# Designing a minibinder against a Breoghania phosphopantetheine binding protein

A serine, lying in a loop just ahead of a helix, was the landmark of the site on this phosphopantetheine binding protein from Breoghania. Beside it ran a hydrophobic patch bordered by basic side chains. The binder was a 65-residue minibinder with three helices. All structures and binding effects here were computed, not measured.

Target sequence, possibly a single domain of the protein: MTFIVDNWVSADLFFKDQAPENARLEDTAITTQETVIRVLEDVVGTKNLNADSRFLDIGGNSLNLVEVLKQLRAKTGAAPSPRIFFDKQASSVAAISAAIDAQLHTSELAETAG

Starting design: SNERKLEEAIDFFVEDGASLEDFRPYLLDFARRAGPSEYIVRKFLRKFKKLRKEYIKRKLEEENN

Computed backbone of the complex, before any changes:
């Protein structure tokens, strides 16, 4: 009784086993920008951020910046320069995300060129 | 304490390879919000410069070996 164990019946104990196979969709869902939004909302204590939200406008400051940077590095592998967070034009979610992607892309190019 | 937070920040930025120009606006904003005196700002600028210099020296020694 292997594959004919209806995944629906067994799934009552394991959330309908079918979900794990469909849960692979998570491998494609989270962008750098989405990660930045989640970190900022969590650390700064705000909601409803988007790509145009700016660090200083949403309550970001030096008291919470290091925690933001630590979480961004833990989740993406890169942390932008603290200077951009105090630059009104360069501190949007989109700009922060682009700075992270640029650092990660540079690391990939160095590895490929090596 | 705020001094402990500044020490953590210095270690983070030095290990990340930040320059003094990256650290200065952070420290100035911290000082305005946390209420440290000008003495504290000078103290931590000096500490950052020292630790960054030691980091760079260590990195150069690694390249020579």
């Amino acid at each position: 009784m292997t594959f004919i164990v209806d995944n629906w019946v067994s799934a009552d104990l394991f959330f309908k086993d079918q979900a794990p196979e469909n849960a692979r969709l998570e491998d494609t869902a989270i962008t750098t920008q989405e990660t930045v939004i989640r970190v900022l909302e969590d650390v700064v204590g705000t909601k409803n951020l988007n790509a145009d939200s700016r660090f200083l406008d949403i309550g970001g400051n030096s008291l919470n910046l290091v925690e933001v940077l630590k979480q961004l590095r833990a989740k993406t592998g890169a942390a932008p320069s603290p200077r951009i967070f105090f630059d009104k034009q360069a501190s949007s979610v989109a700009a922060i995300s682009a700075a992270i992607d640029a650092q990660l892309h540079t690391s990939e190019l160095a590895e490929t060129a090596g | 304490s705020n001094e402990r937070k500044l020490e953590e920040a210095i270690d983070f930025f030095v290990e990340d390879g930040a320059s003094l120009e990256d650290f200065r606006p952070y420290l100035l904003d911290f000082a305005r919000r946390a209420g440290p005196s000008e003495y504290i700002v000078r103290k931590f600028l000096r500490k950052f410069k020292k630790l960054r210099k030691e980091y760079i020296k260590r990195k150069l020694e690694e390249e020579n070996n």

At the start, the binder's Y26, D29 and F30 gathered around that serine, the target's S62. The binder's F12 and F13 covered the hydrophobic patch, and its D16 formed a salt bridge with the target's R73. Each variant was made from the best design so far and compared with it. Swap positions always refer to the binder.

## F to H at position 44

F44, in the binder's third helix, made no lasting contact with the target. Swapping it for histidine was predicted to improve binding, and the variant became the best design so far. H44 did not engage the target either, so the contacts leave the gain unexplained.

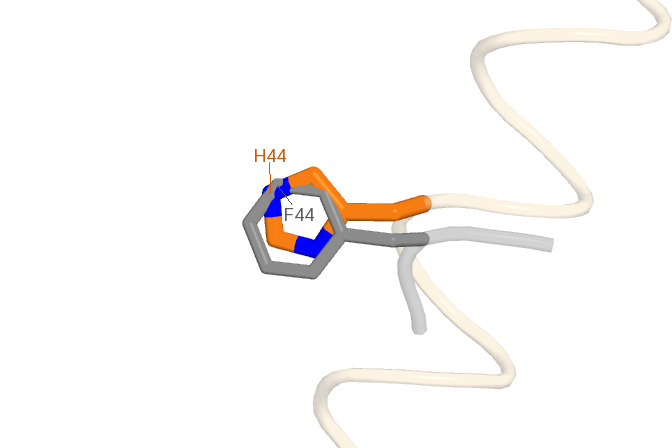
F to H at position 44, with no target residue near enough to draw; close-ups show the old side chain in gray, the new in orange and target residues in blue. In every panel, a dashed line is a polar contact in that particular model; only those that persist from model to model count as bonds in the text.

## F to M at position 13

In the first helix, F13 lay against the target's V66, L69 and P82. Methionine left predicted binding about the same and was not kept. M13 retained only P82, suggesting that a flexible hydrophobic chain could stand in for the ring.

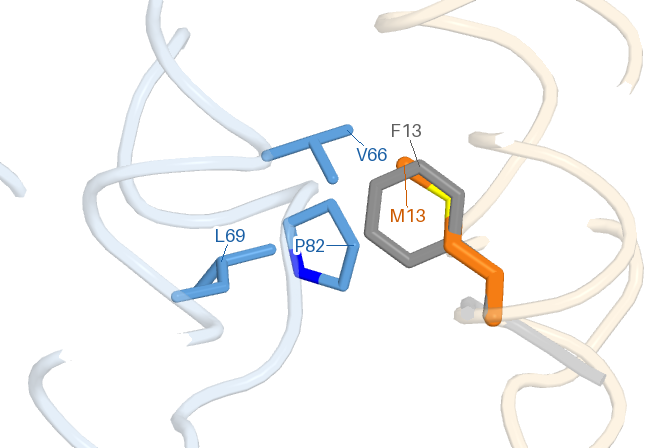
F to M at position 13, with target V66, L69 and P82.

## E to W at position 21

E21, in the second helix, only grazed the target's R83. The swap to tryptophan had no clear predicted effect and was dropped. W21 did rest against R83, but this contact at the rim apparently added little.

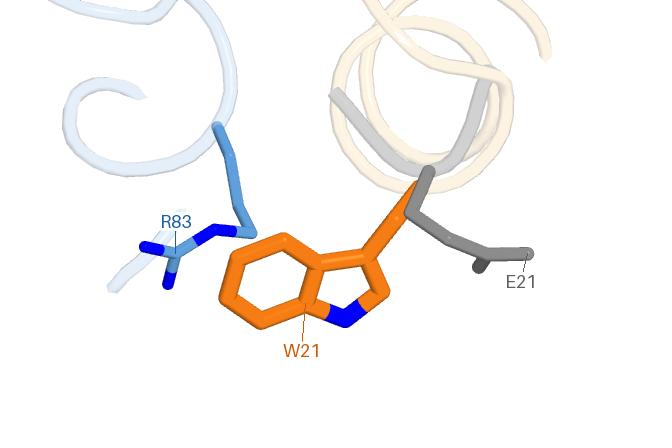
E to W at position 21, with target R83.

## E to D at position 15

E15, in the first helix, had no stable target partner. Shortening it to aspartate was predicted to be neutral, so glutamate stayed. D15 kept the charge and merely brushed the target's R73, probably too lightly to matter.

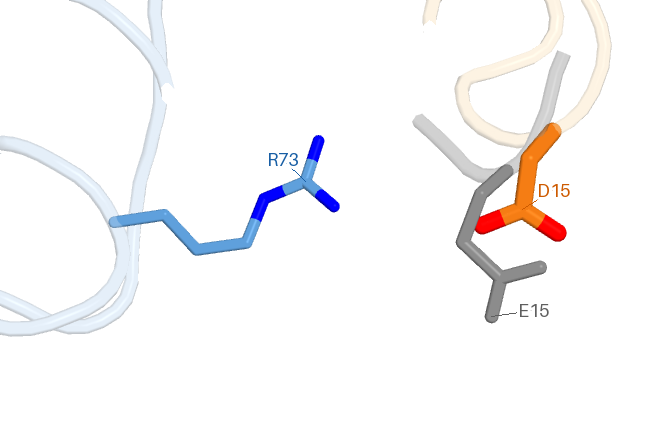
E to D at position 15, with target R73.

## D to W at position 29

From the second helix, D29 hydrogen-bonded to the side chain and backbone of the target's S62 and leaned on F86. With tryptophan, predicted binding held steady, and the swap was not adopted.

W29 gave up the hydrogen bonds but lay against the target's L56, N61, S62 and F86. The first helix also changed partners: F12 and F13 left V66, F13 traded L69 for F86, F12 reached A79, and E15 paired with R73. Gains and losses may have cancelled.

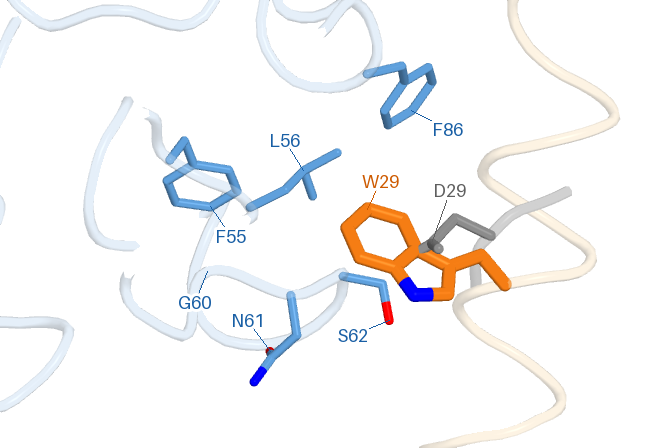
D to W at position 29, with target residues including L56, N61, S62 and F86.

## D to Y at position 29

Tyrosine was next to replace D29 and its hydrogen bonds to the target's S62. This was predicted to impair binding severely and was rejected. The variant had no reliable bound position. Since tryptophan was tolerated, neither bulk nor lost hydrogen bonds alone explained the result.

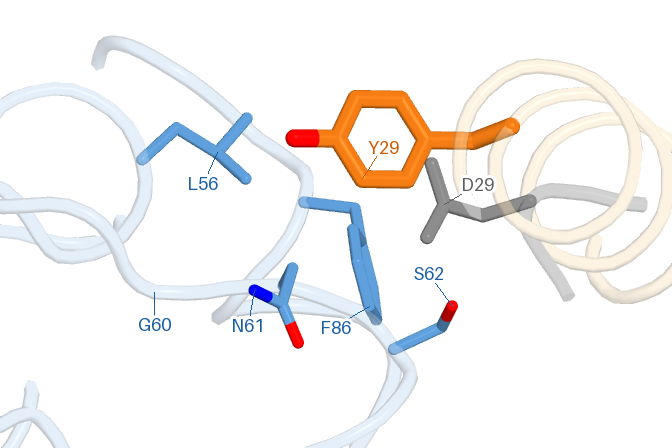
D to Y at position 29, with target residues including N61, S62 and F86.

## F to V at position 13

Valine took the place of the ring that touched the target's V66, L69 and P82. A large loss of binding was predicted, and F13 stayed. No trustworthy complex emerged. Unlike methionine, valine is short and branches next to the backbone, so it may have lacked the reach or suited the helix poorly.

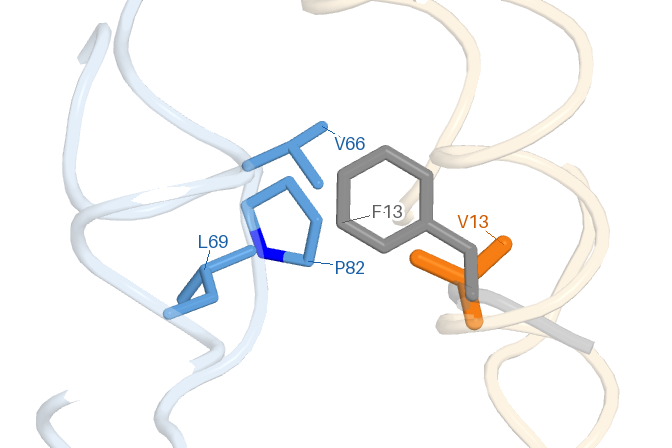
F to V at position 13, with target V66, L69 and P82.

## F to Q at position 12 and F to Y at position 30

F12 sat against the target's V66, L69, K70 and R73. F30 contacted S62 and L63, and hydrogen-bonded to S62 through its own backbone. Together, glutamine at 12 and tyrosine at 30 were predicted to impair binding greatly and were discarded. The binder could not be placed with confidence. Both swaps brought polar groups to largely hydrophobic contacts, but neither was tested alone.

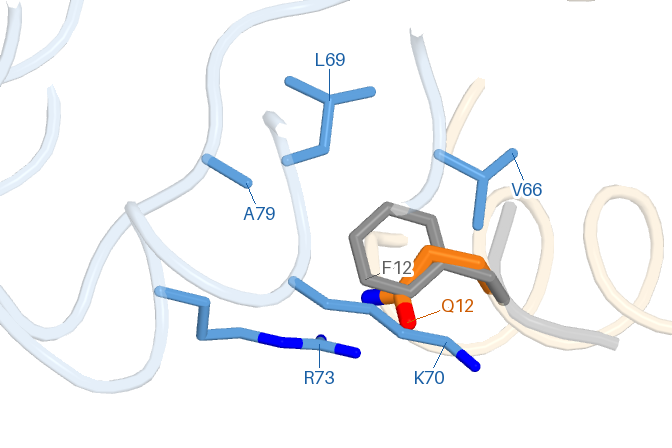
F to Q at position 12, overlaid on the earlier design's pose, with target V66, L69, K70, R73 and A79.

## F to I at position 13 and E to S at position 15

F13 touched the target's V66, L69 and P82, while E15 had no regular contact. The isoleucine and serine pair was predicted to impair binding and was not kept. Its placement on the target was uncertain. Isoleucine branches like valine, making it a plausible cause, though serine may have contributed.

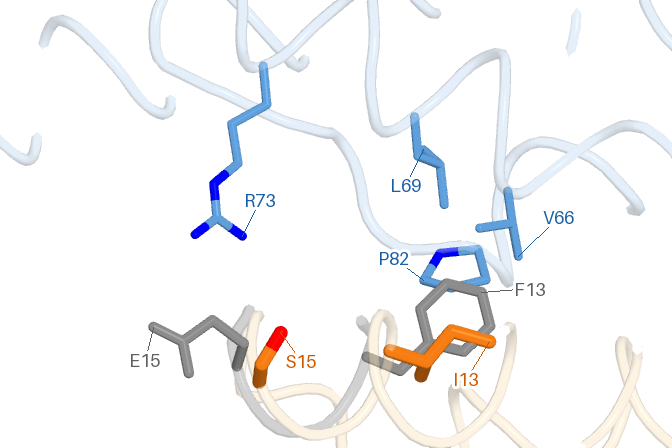
F to I at position 13 and E to S at position 15, with target V66, L69, R73 and P82.

## Y to W at position 26

Y26, in the second helix, nestled among the target's S62, L65, V66 and F86 and hydrogen-bonded to the S62 backbone. Tryptophan made little difference to predicted binding, so tyrosine remained. W26 preserved all these contacts, probably because it too is an aromatic hydrogen-bond donor.

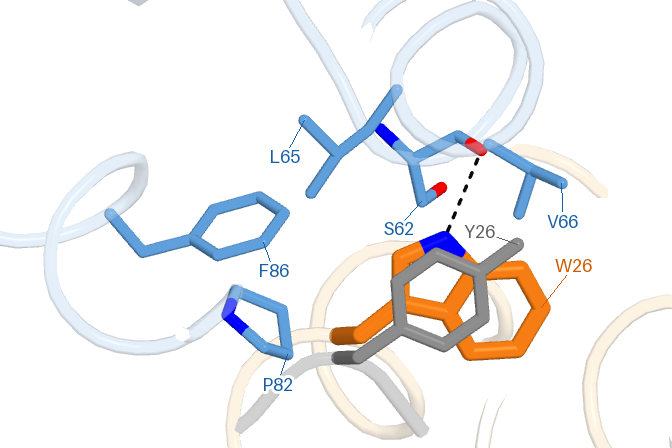
Y to W at position 26, with target S62, L65, V66, P82 and F86.

## D to V at position 29

Valine replaced D29, with its hydrogen bonds to the target's S62 and its contact with F86. Predicted binding was essentially unchanged, and the swap was set aside.

V29 simply rested on S62, again suggesting that the hydrogen bonds were dispensable. Elsewhere, F12 gained the target's A79, F13 lost V66 and L69, and D16 exchanged its R73 salt bridge for a hydrogen bond to S81.

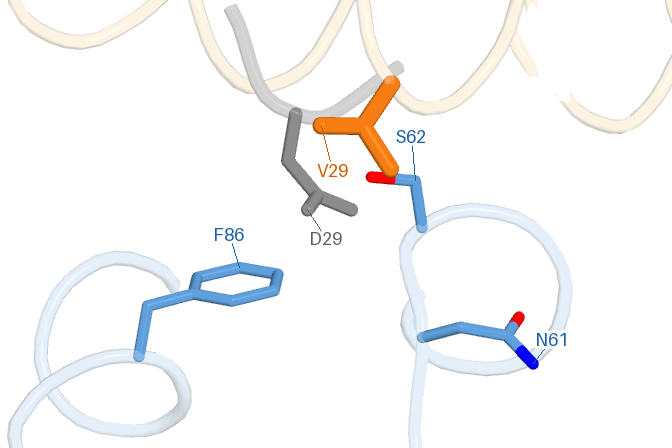
D to V at position 29, with target N61, S62 and F86.

## N to H at position 2

N2, at the start of the first helix, made no persistent target contact. Histidine was predicted neither to improve nor to impair binding and was left out. H2 also stayed clear of the target, and a new hydrogen bond from the binder's K5 to the backbone of target L63 brought no evident benefit.

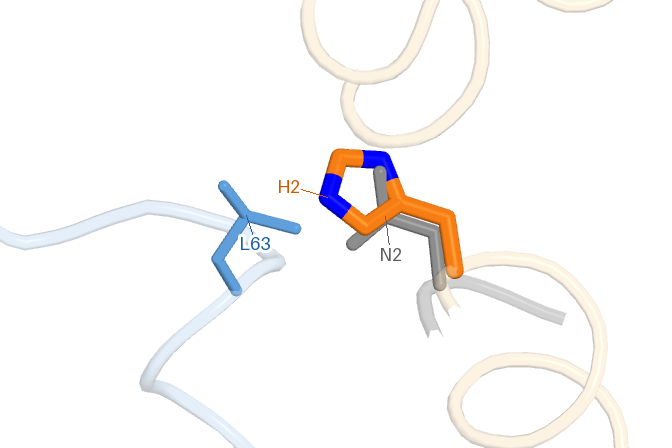
N to H at position 2, with target L63.

## K to T at position 5

K5, in the first helix, made only glancing contact with the target's L63. Threonine was predicted to improve binding by a wide margin, giving a new best design so far.

T5 settled against the target's V66, as did the binder's E8. F12 gained A79, F13 lost V66 and L69, and D16 moved from R73 to a hydrogen bond with S81. Similar shifts had accompanied valine at 29 without benefit, so the new packing on V66 was the likelier cause. A compact side chain with a methyl group plausibly suited that surface better than a long, charged one.

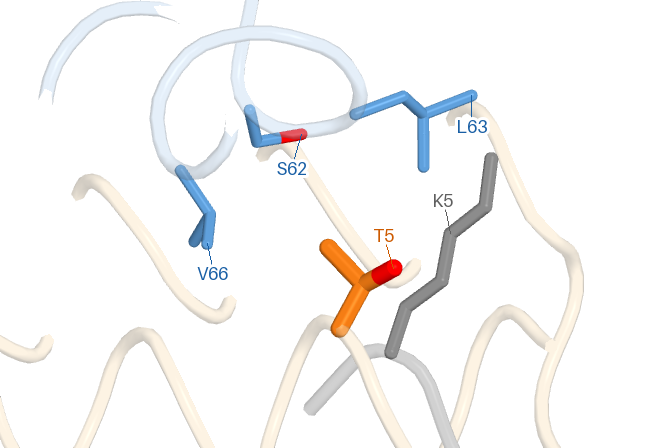
K to T at position 5, with target S62, L63 and V66.

## E to K at position 61

The binder's E61, late in the third helix, had no steady target contact. Reversing its charge with lysine left predicted binding much as it was, and the swap was not retained. The lysine likewise found no partner.

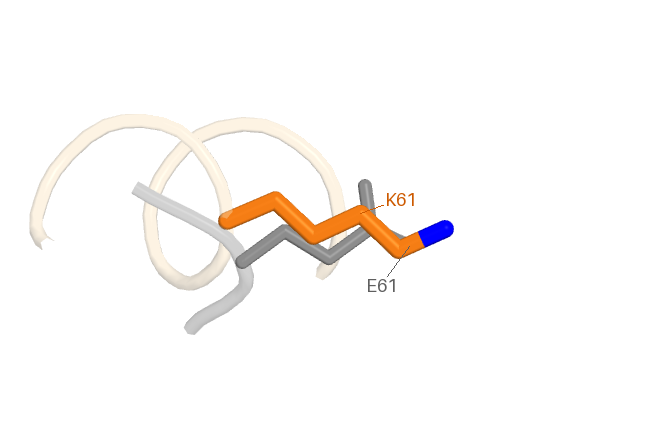
E to K at position 61, with no target residue near enough to draw.

## E to L at position 63

The binder's E63, in the same helix, was also outside the interface. No appreciable change in binding was predicted for leucine, so glutamate stayed. The new hydrophobic side chain did not engage the target.

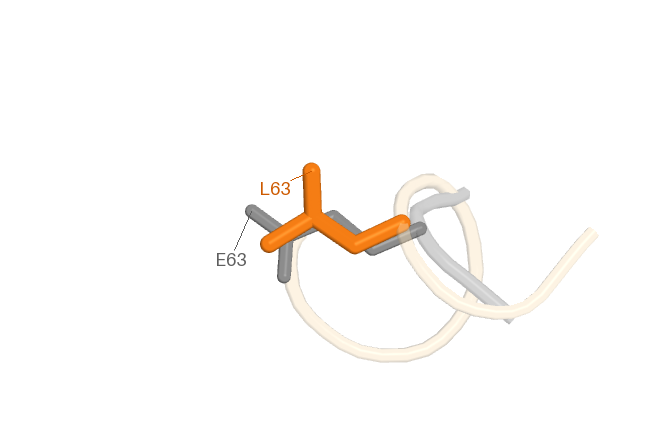
E to L at position 63, with no target residue near enough to draw.

## F to S at position 13

By now, F13 rested on the target's P82 and R83. Serine was predicted to impair binding and was rejected. S13 scarcely reached P82, while the binder's D16 lost its packing on P82 and A18 lost R83. A small polar side chain probably left this part of the interface underfilled.

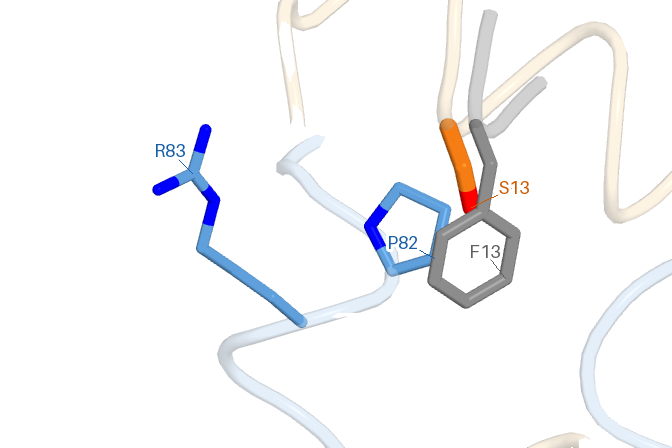
F to S at position 13, with target P82 and R83.

## N to H at position 2 and Y to R at position 39

N2 now lightly touched the target's L63, and Y39, in the third helix, had no lasting contact. Improved binding was predicted for histidine and arginine together, and both entered the best design so far.

H2 packed against L63, whereas R39 stayed off the target. That packing may have helped, but histidine alone had been neutral before T5 was introduced, and arginine was never tried alone. Neither swap could be given the credit.

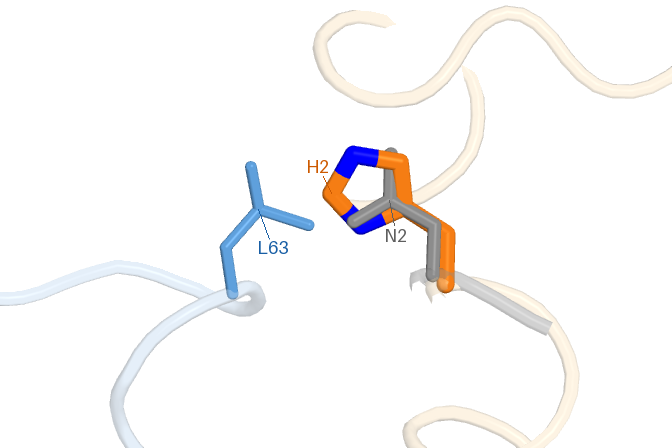
N to H at position 2, with target L63.

## L to D at position 20

L20, in the second helix, had no stable contact with the target. The swap to aspartate was predicted to impair binding and was not carried forward.

D20 made no contact either. The binder's E8 gained packing on the target's K70, but D29 lost F86 and its hydrogen bond to the S62 backbone. The leucine may have supported the binder's own fold, making the effect indirect.

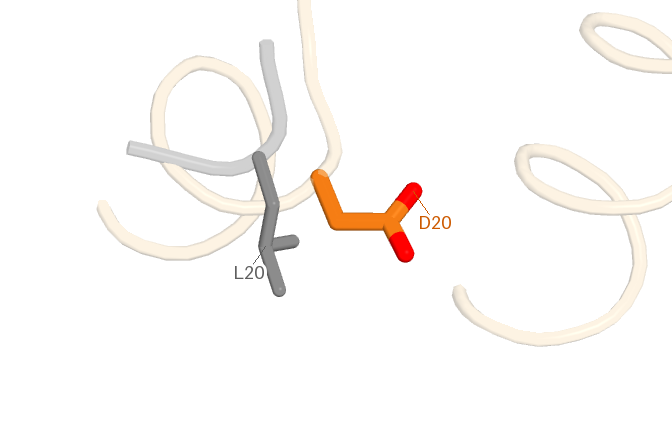
L to D at position 20, with no target residue near enough to draw.

## D to E at position 22

D22, in the second helix, lay against the target's R83 and formed a salt bridge with it. Lengthening it to glutamate was predicted to impair binding, so aspartate stayed. E22 kept the same interactions, which therefore did not account for the loss.

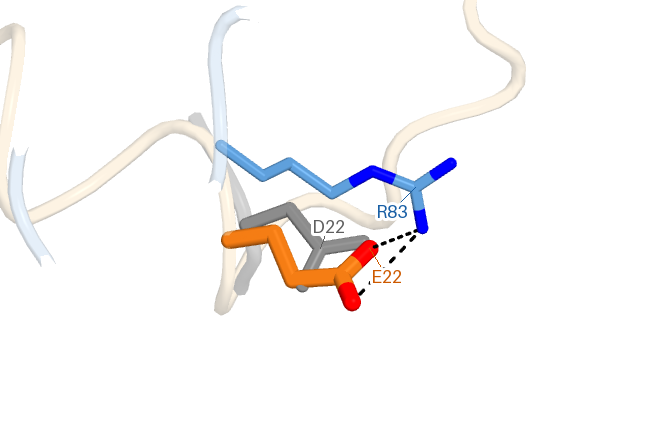
D to E at position 22, with target R83.

## The final design

The best design overall carried N to H at position 2, K to T at position 5, Y to R at position 39 and F to H at position 44. It was predicted to bind far better than the starting design, with a confidently modelled interface.

Final sequence: SHERTLEEAIDFFVEDGASLEDFRPYLLDFARRAGPSERIVRKHLRKFKKLRKEYIKRKLEEENN

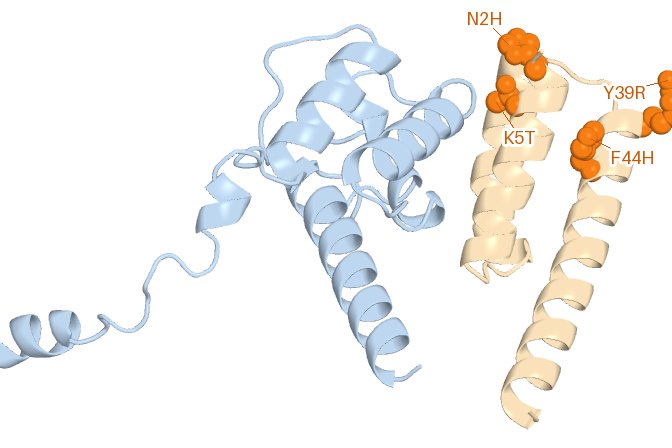
The final complex, with the target in pale blue, the binder in pale orange and side chains that differ from the start as orange spheres.

## What the target wants from a binder

The predictions favored a hydrophobic center supplied by the first two helices. Position 12 placed phenylalanine on the target's L69, K70, R73 and A79. Position 13 needed a sizeable hydrophobic side chain against P82, either phenylalanine or methionine. Position 26 accepted tyrosine or tryptophan, reaching L65, F86 and the S62 backbone, while F30 and R33 covered the stretch from target N61 to L63. Position 29 tolerated aspartate, tryptophan or valine.

At the edge, the predictions favored compact threonine at position 5 against the target's V66, and histidine at 2 near L63 in combination with arginine at 39. Acidic residues met the basic rim, with E8 pairing with K70, E15 with R73, and D16 and D22 with R83. Outside the interface, histidine was preferred to phenylalanine at 44.

The swaps to avoid, on these predictions, were valine or serine at 13 (and probably isoleucine), tyrosine at 29, aspartate at 20, glutamate at 22, and glutamine at 12 combined with tyrosine at 30.